# Interface review of a minibinder for a DUF4325 domain-containing protein

Target, DUF4325 domain-containing protein: MMKKIELDFDRYDRTLISLSGRKFGEKTYNDQVAPYIEKQEKVTLVFPDKIEVVASSFVQGLFYKELEEIGLNSVKSKFTIESKVNGFAQNFWGSLD

Starting binder: MTERETAEDLYNRKRKNLVYIHGLFARHEAAGDKDKQQQVKIVIADMLRKAFGPALTEAQVVRIVDVVLEVVKEKES

Predicted structure:
Amino acid sequence: MMKKIELDFDRYDRTLISLSGRKFGEKTYNDQVAPYIEKQEKVTLVFPDKIEVVASSFVQGLFYKELEEIGLNSVKSKFTIESKVNGFAQNFWGSLD
Amino acid sequence: MTERETAEDLYNRKRKNLVYIHGLFARHEAAGDKDKQQQVKIVIADMLRKAFGPALTEAQVVRIVDVVLEVVKEKES
Repeated sequence: MMKKIELDFDRYDRTLISLSGRKFGEKTYNDQVAPYIEKQEKVTLVFPDKIEVVASSFVQGLFYKELEEIGLNSVKSKFTIESKVNGFAQNFWGSLD
Repeated sequence: MTERETAEDLYNRKRKNLVYIHGLFARHEAAGDKDKQQQVKIVIADMLRKAFGPALTEAQVVRIVDVVLEVVKEKES
């Protein structure tokens, strides 16, 4: 069963077009992801159209707890990234290369 | 076979990502939006810290970000 979560960054800062910082990633996960998922559940994270790019620090923070628990390969299997911005998902996963 | 990736394939994916990020910078530069330009620079700085962090000071990271953006711009001219 797949869970779809629509992330909201205007609640933090309405001017954001990029996401960076380990603490910001951890906060996003704790606020908007962790409360709504189960351990064995596949998850789709939907990013708003205004978010154009992410830094590696943000992604590492976002997935810190998941990476610690199940490892990189399982995280890539468990989570799907969706965005209407062409190239965003490739940038997102590329940040973990 | 989706798992098969050559060194050339990896290089092209990384180059494509840098072109994507530079394109974002160029659009915000053309719009005169200093805040969004800075937000894109922060992402480039983060890429450099991941790749070379222990070897670079913060001042060197900032300088290299500017050089990267200028060099890519020159190539497009």

All structures and binding outcomes here were predicted by a computational model, and none was measured experimentally.

## Helices 2 and 3 of the binder

Step 1 made Asp35→Gly and Gln37→Met in helix 3. Asp35 had grazed target Thr15, and Gln37 had no lasting contact. In terms of predicted binding, the pair was neither a gain nor a loss, and the starting design stayed. Neither new residue engaged the target, suggesting that both positions were peripheral.

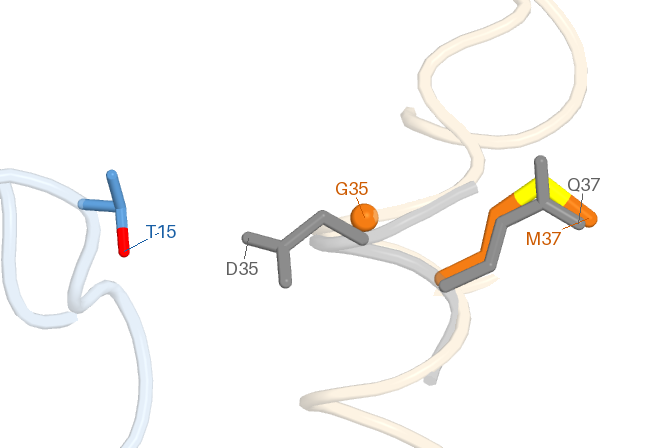
Asp35→Gly and Gln37→Met with target Thr15, showing old side chains in gray, new ones in orange and target residues in blue. Throughout, dashed lines are the polar contacts of just the one model drawn; the text follows the consensus of the predictions, so the two can differ.

Step 2 made Tyr20→Arg and Leu24→Glu in helix 2. Tyr20 had hydrogen-bonded to the backbone of target Glu52 and rested against Val53, Gly87 and Asn91, while Leu24 had covered target Glu52 and Val53. Modelled association was strongly disfavored relative to the starting design. The variant could not be placed reliably, plausibly because charged groups replaced the nonpolar cover of target Val53 and put an acid beside Glu52.

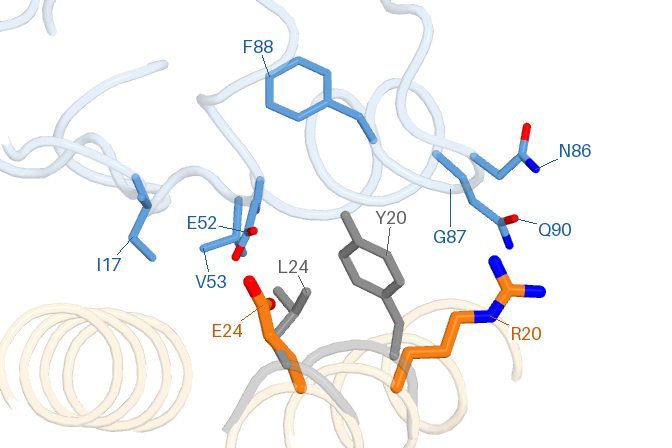
Tyr20→Arg and Leu24→Glu, overlaid on the earlier pose, near target Glu52, Val53 and Gly87.

Step 3 made Ile42→Met and Lys50→Ile in helix 3. Ile42 had brushed target Ser20, and Lys50 had hydrogen-bonded to the target backbone at Ser95 and Asp97. The pair was predicted to be binding-neutral and was not kept. Met42 still only brushed Ser20, Ile50 lay against target Ser56, and binder Asp46 gained packing with target Ser57. That packing may have offset the lost hydrogen bonds.

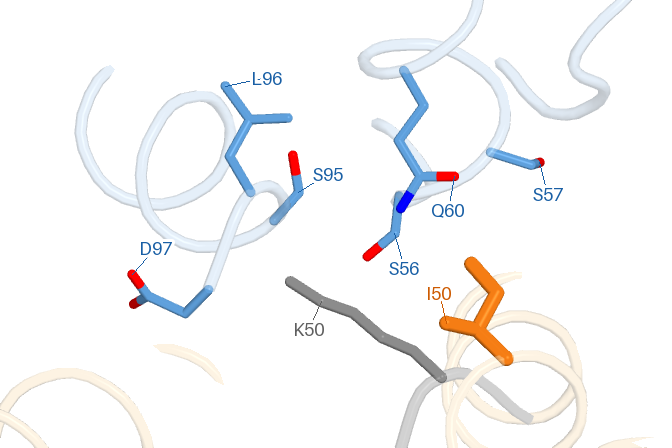
Lys50→Ile near target Ser56, Ser57, Ser95 and Asp97.

Step 4 combined His28→Arg in helix 2 with Lys50→Asn. His28 had hydrogen-bonded to target Glu52, and Lys50 to the target's C-terminal backbone. For computed binding, this was a large setback from the starting design. Yet Arg28 formed a salt bridge with target Glu52 and touched Ile17, while Asn50 met target Ser56 and hydrogen-bonded to Gln60. These contacts did not explain the loss.

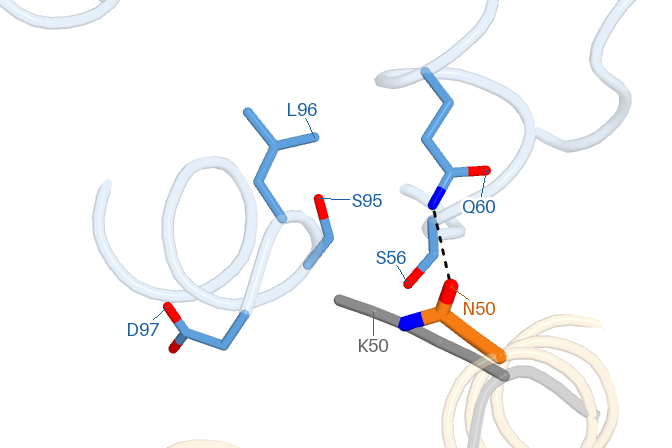
Lys50→Asn near target Ser56, Gln60, Ser95 and Asp97.

Step 5 made Tyr20→Ser and Asp35→Asn, replacing the ring that lay on target Val53, Gly87 and Asn91 and the acid beside target Thr15. Predicted association was disfavored relative to the starting design. Ser20 made no stable contact and binder Val43 lost target Val54, although Asn35 hydrogen-bonded to target Thr15 and binder Asp46 to target Ser56. The new bonds probably could not make up for the missing ring.

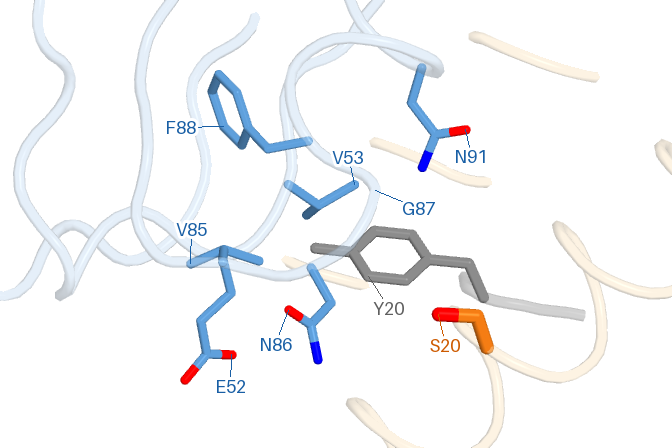
Tyr20→Ser near target Glu52, Val53, Gly87 and Asn91.

## The target's Val53–Ala55 stretch, Ile17 loop and surroundings

Step 6 made Val43→His and Lys50→Ser in helix 3. Val43 had sat against target Val53, Val54 and Ala55, and Lys50 had reached target Ser95 and Asp97. The pair was a large predicted loss for binding, with no dependable placement of the binder. Histidine may have been too bulky and polar for this nonpolar patch, though its effect was not isolated.

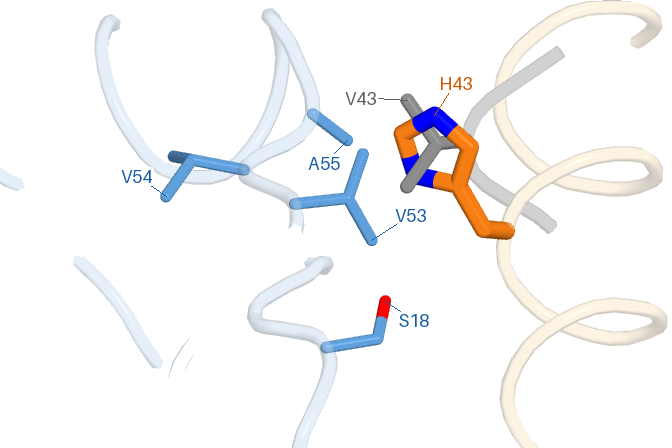
Val43→His near target Ser18, Val53, Val54 and Ala55.

Step 7 made Lys36→Met and Lys50→Arg in helix 3. Lys36 had leaned on target Ile17, and Lys50 had bonded to the target's C-terminal backbone. In terms of modelled binding, this fell far behind the starting design. The binder's position became uncertain, leaving no contacts to explain why these fairly conservative mutations cost so much.

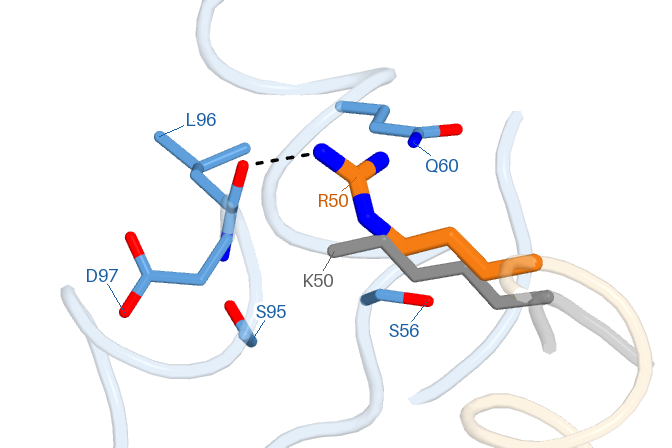
Lys50→Arg near target Ser56, Gln60, Ser95 and Asp97.

Step 8 made His22→Tyr and Ala26→Asp at helix 2 positions without persistent target contacts. Expected association was on par with the starting design, which was retained. The new residues also stayed clear of the target, which likely explained the tolerance.

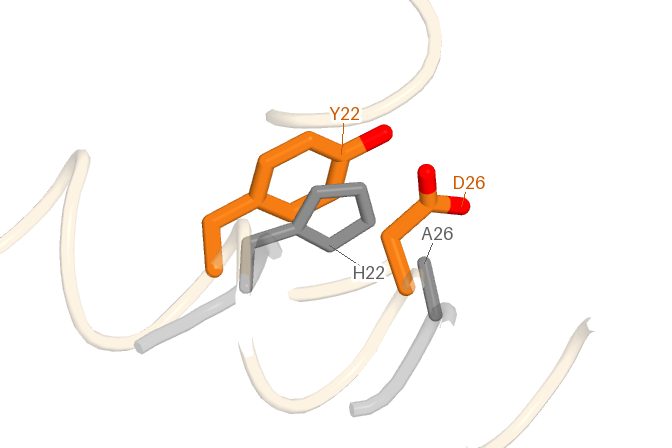
His22→Tyr and Ala26→Asp, with no target residue near enough to draw.

Step 9 paired Asn17→Ser in helix 2 with Lys36→Glu. Asn17 had rested against target Asn91, and Lys36 against target Ile17. The mutations were a large computed loss for binding. No reliable complex emerged. Glu36 may have been repelled by target Glu52, but shortening binder residue 17 could also have contributed.

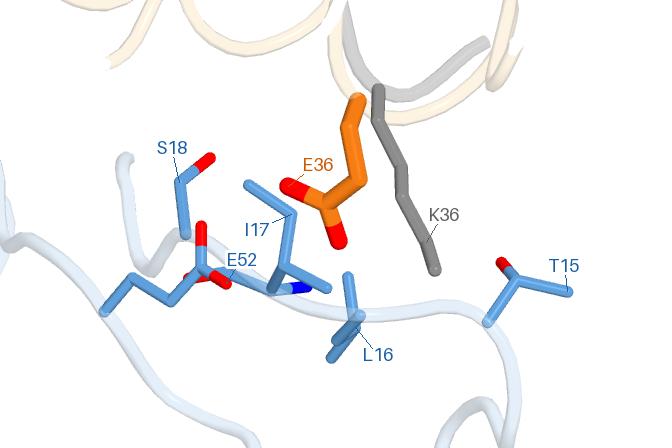
Lys36→Glu, overlaid on the earlier pose, near target Thr15, Ile17 and Glu52.

Step 10 made Gln39→Tyr and Asp46→Tyr in helix 3. Gln39 had hydrogen-bonded to the target backbone at Thr15, Ile17 and Ser18. Asp46 had done likewise at target Ser56 and Ser57, also bonding to the Ser57 side chain. In terms of predicted binding, this was a major retreat from the starting design. The variant found no convincing position, probably because bulky tyrosines could not reproduce those closely fitted polar networks.

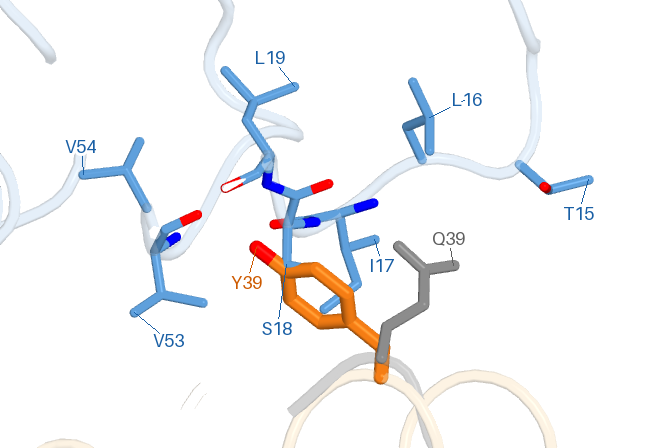
Gln39→Tyr, overlaid on the earlier pose, near target Thr15, Leu16, Ile17 and Ser18.

## The edges at target Glu52, Ile17 and Asp97

Step 11 made Leu24→Val and Val62→Ala. Leu24 had touched target Glu52 and Val53, while Val62, in helix 4, had no regular target partner. Modelled association was favored over the starting design, making this the best design so far. Val24 kept the contact with target Glu52, and binder Lys14 settled against target Asp97. A compact, β-branched residue may have fitted position 24 better, although an indirect effect of Ala62 remained possible.

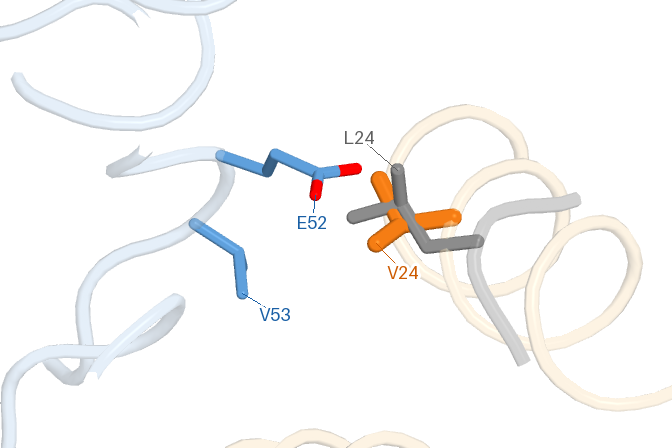
Leu24→Val beside target Glu52 and Val53.

Step 12 added Lys14→His, in a binder loop, and Lys36→Val. The lysines had lain against target Asp97 and Ile17, respectively. The pair was a predicted gain for binding and was carried forward. Val36 still contacted target Ile17, a natural nonpolar partner, but His14 only skimmed target Asp97. Binder Leu10 and Arg13 lost their packing and salt bridge, respectively, with that aspartate, and binder Gln39 lost its packing against target Ile17. The contacts offered no clear reason for the gain, but suggested that the salt bridge was dispensable.

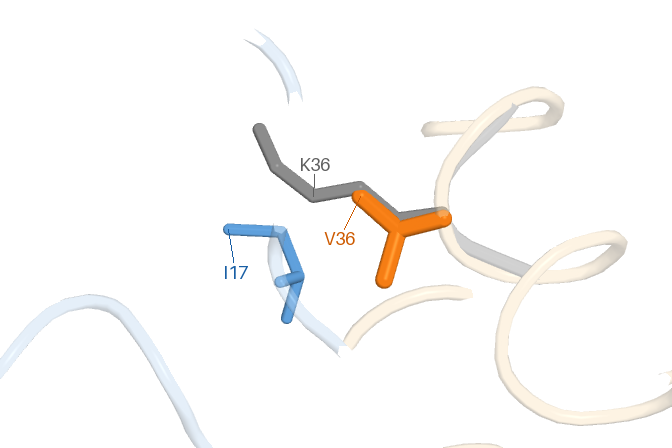
Lys36→Val beside target Ile17.

Step 13 made His14→Lys and Ile64→Thr. His14 had lightly touched target Asp97, and Ile64, in helix 4, had no sustained target contact. For computed binding, this was a large step backward from the best design so far. Lys14 hydrogen-bonded to the backbone of target Asp97, and Thr64 stayed out of the interface. The polar threonine may have disturbed the binder's own packing, but that could not be separated from the loss of His14.

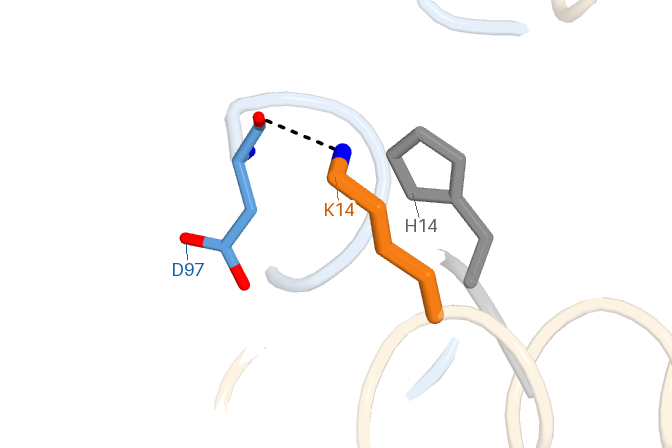
His14→Lys beside target Asp97.

Step 14 made Val24→Ile and Val36→Lys. In the step 12 design, Val24 had touched target Glu52 and Val53, and Val36 target Ile17. Predicted association was favored over the best design so far, and both mutations were kept. Ile24 lay against target Glu52 and Lys36 against Ile17, while binder Tyr20 and Gln39 regained packing with target Val53 and Ile17, respectively. The benefit may have come from better seating of these neighbors.

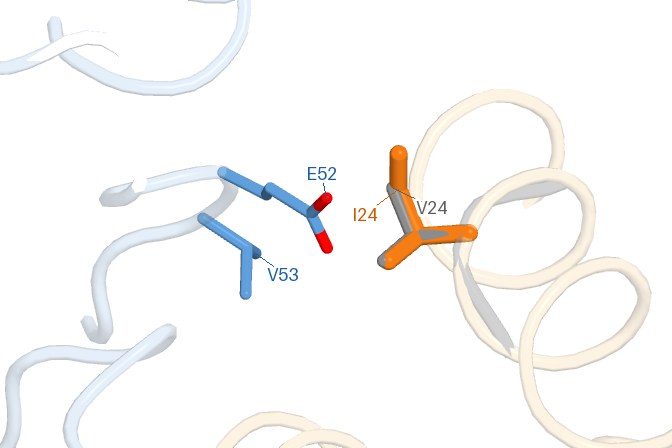
Val24→Ile beside target Glu52 and Val53.

## The center of the interface and the target's C-terminal helix

Step 15 made Gln39→Met and Val43→Met. Gln39 had bonded to the backbone of the target's Thr15–Ser18 loop, and Val43 had covered target Val53 to Ala55. The pair was a large modelled loss for binding. Met39 touched target Thr15 and Ile17 and kept its main-chain bond to Ser18, but its side chain made no hydrogen bonds. Met43 retained valine's contacts and added target Ser18. Lost hydrogen bonding, crowding by Met43, or both probably outweighed the extra packing.

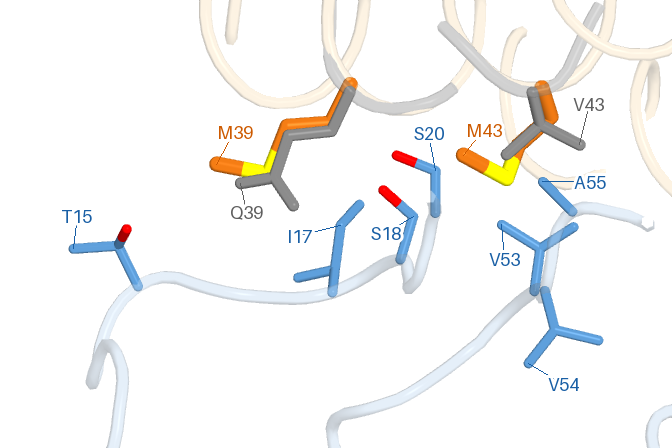
Gln39→Met and Val43→Met near target Thr15, Ile17, Ser18 and Val53 to Ala55.

Step 16 made Asn17→Gln and Asp66→Pro. Asn17 had by then formed a hydrogen bond with target Asn91, and Asp66, in helix 4, had no stable target contact. In terms of expected binding, the pair neither gained nor lost against the best design so far, and it was not kept. Gln17 shifted onto target Gly94, binder Ile21 lost target Val53, and binder Lys50 lost a hydrogen bond to target Ser56. Those particular contacts appeared to be replaceable.

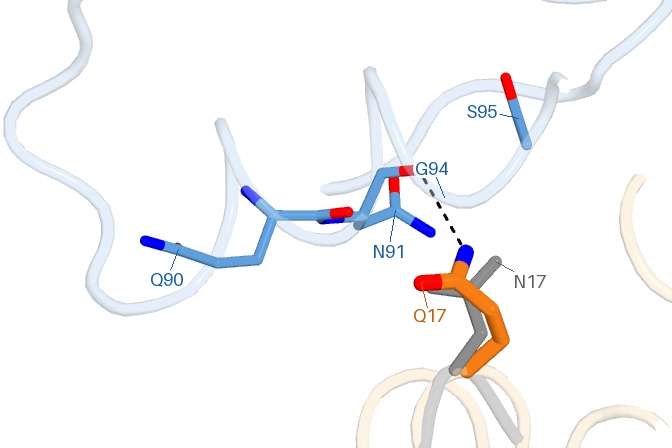
Asn17→Gln near target Gln90, Asn91, Gly94 and Ser95.

## The whole interface

The best design overall came from step 14 and was predicted to bind far better than the start, with a confidently modelled interface. It carried Lys14→His, Leu24→Ile and Val62→Ala, with position 36 back at lysine.

Final binder: MTERETAEDLYNRHRKNLVYIHGIFARHEAAGDKDKQQQVKIVIADMLRKAFGPALTEAQVARIVDVVLEVVKEKES

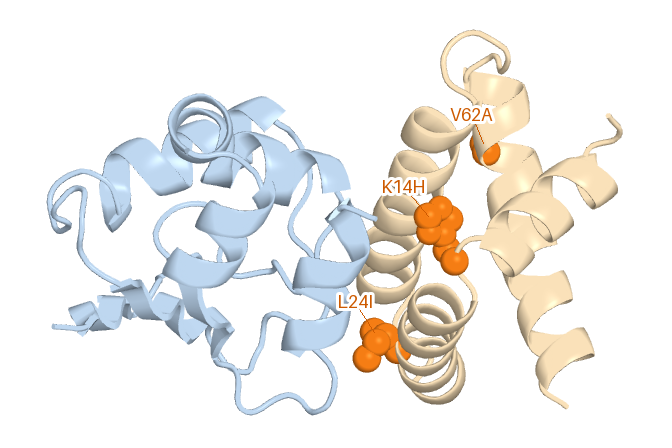
The final complex, with the target in pale blue, the binder in pale orange and side chains that differ from the start as orange spheres.

On binder helix 3, the predictions favored compact polar side chains that bonded to the target's backbone: Gln39 at the Thr15–Ser18 loop and Asp46 at Ser56 and Ser57. Between them, the small, nonpolar Val43 covered target Val53 to Ala55. Lysine or valine at binder position 36 served against target Ile17. Lys50 reached the target's C-terminus, although isoleucine was tolerated there.

On binder helix 2, the predictions favored the aromatic Tyr20 across target Val53, Gly87 and Asn91, and a β-branched nonpolar residue at 24. In the final model, binder Arg27 made a salt bridge and His28 a hydrogen bond with target Glu52.

The predictions disfavored binders with charges at 20 and 24, serine at 20, glutamate or methionine at 36, bulkier residues at 43, or no hydrogen-bond network at 39 and 46. Variants with asparagine, serine or arginine at 50, or threonine at 64, also fared poorly. Because every step changed two residues, these preferences remained inferences from paired mutations.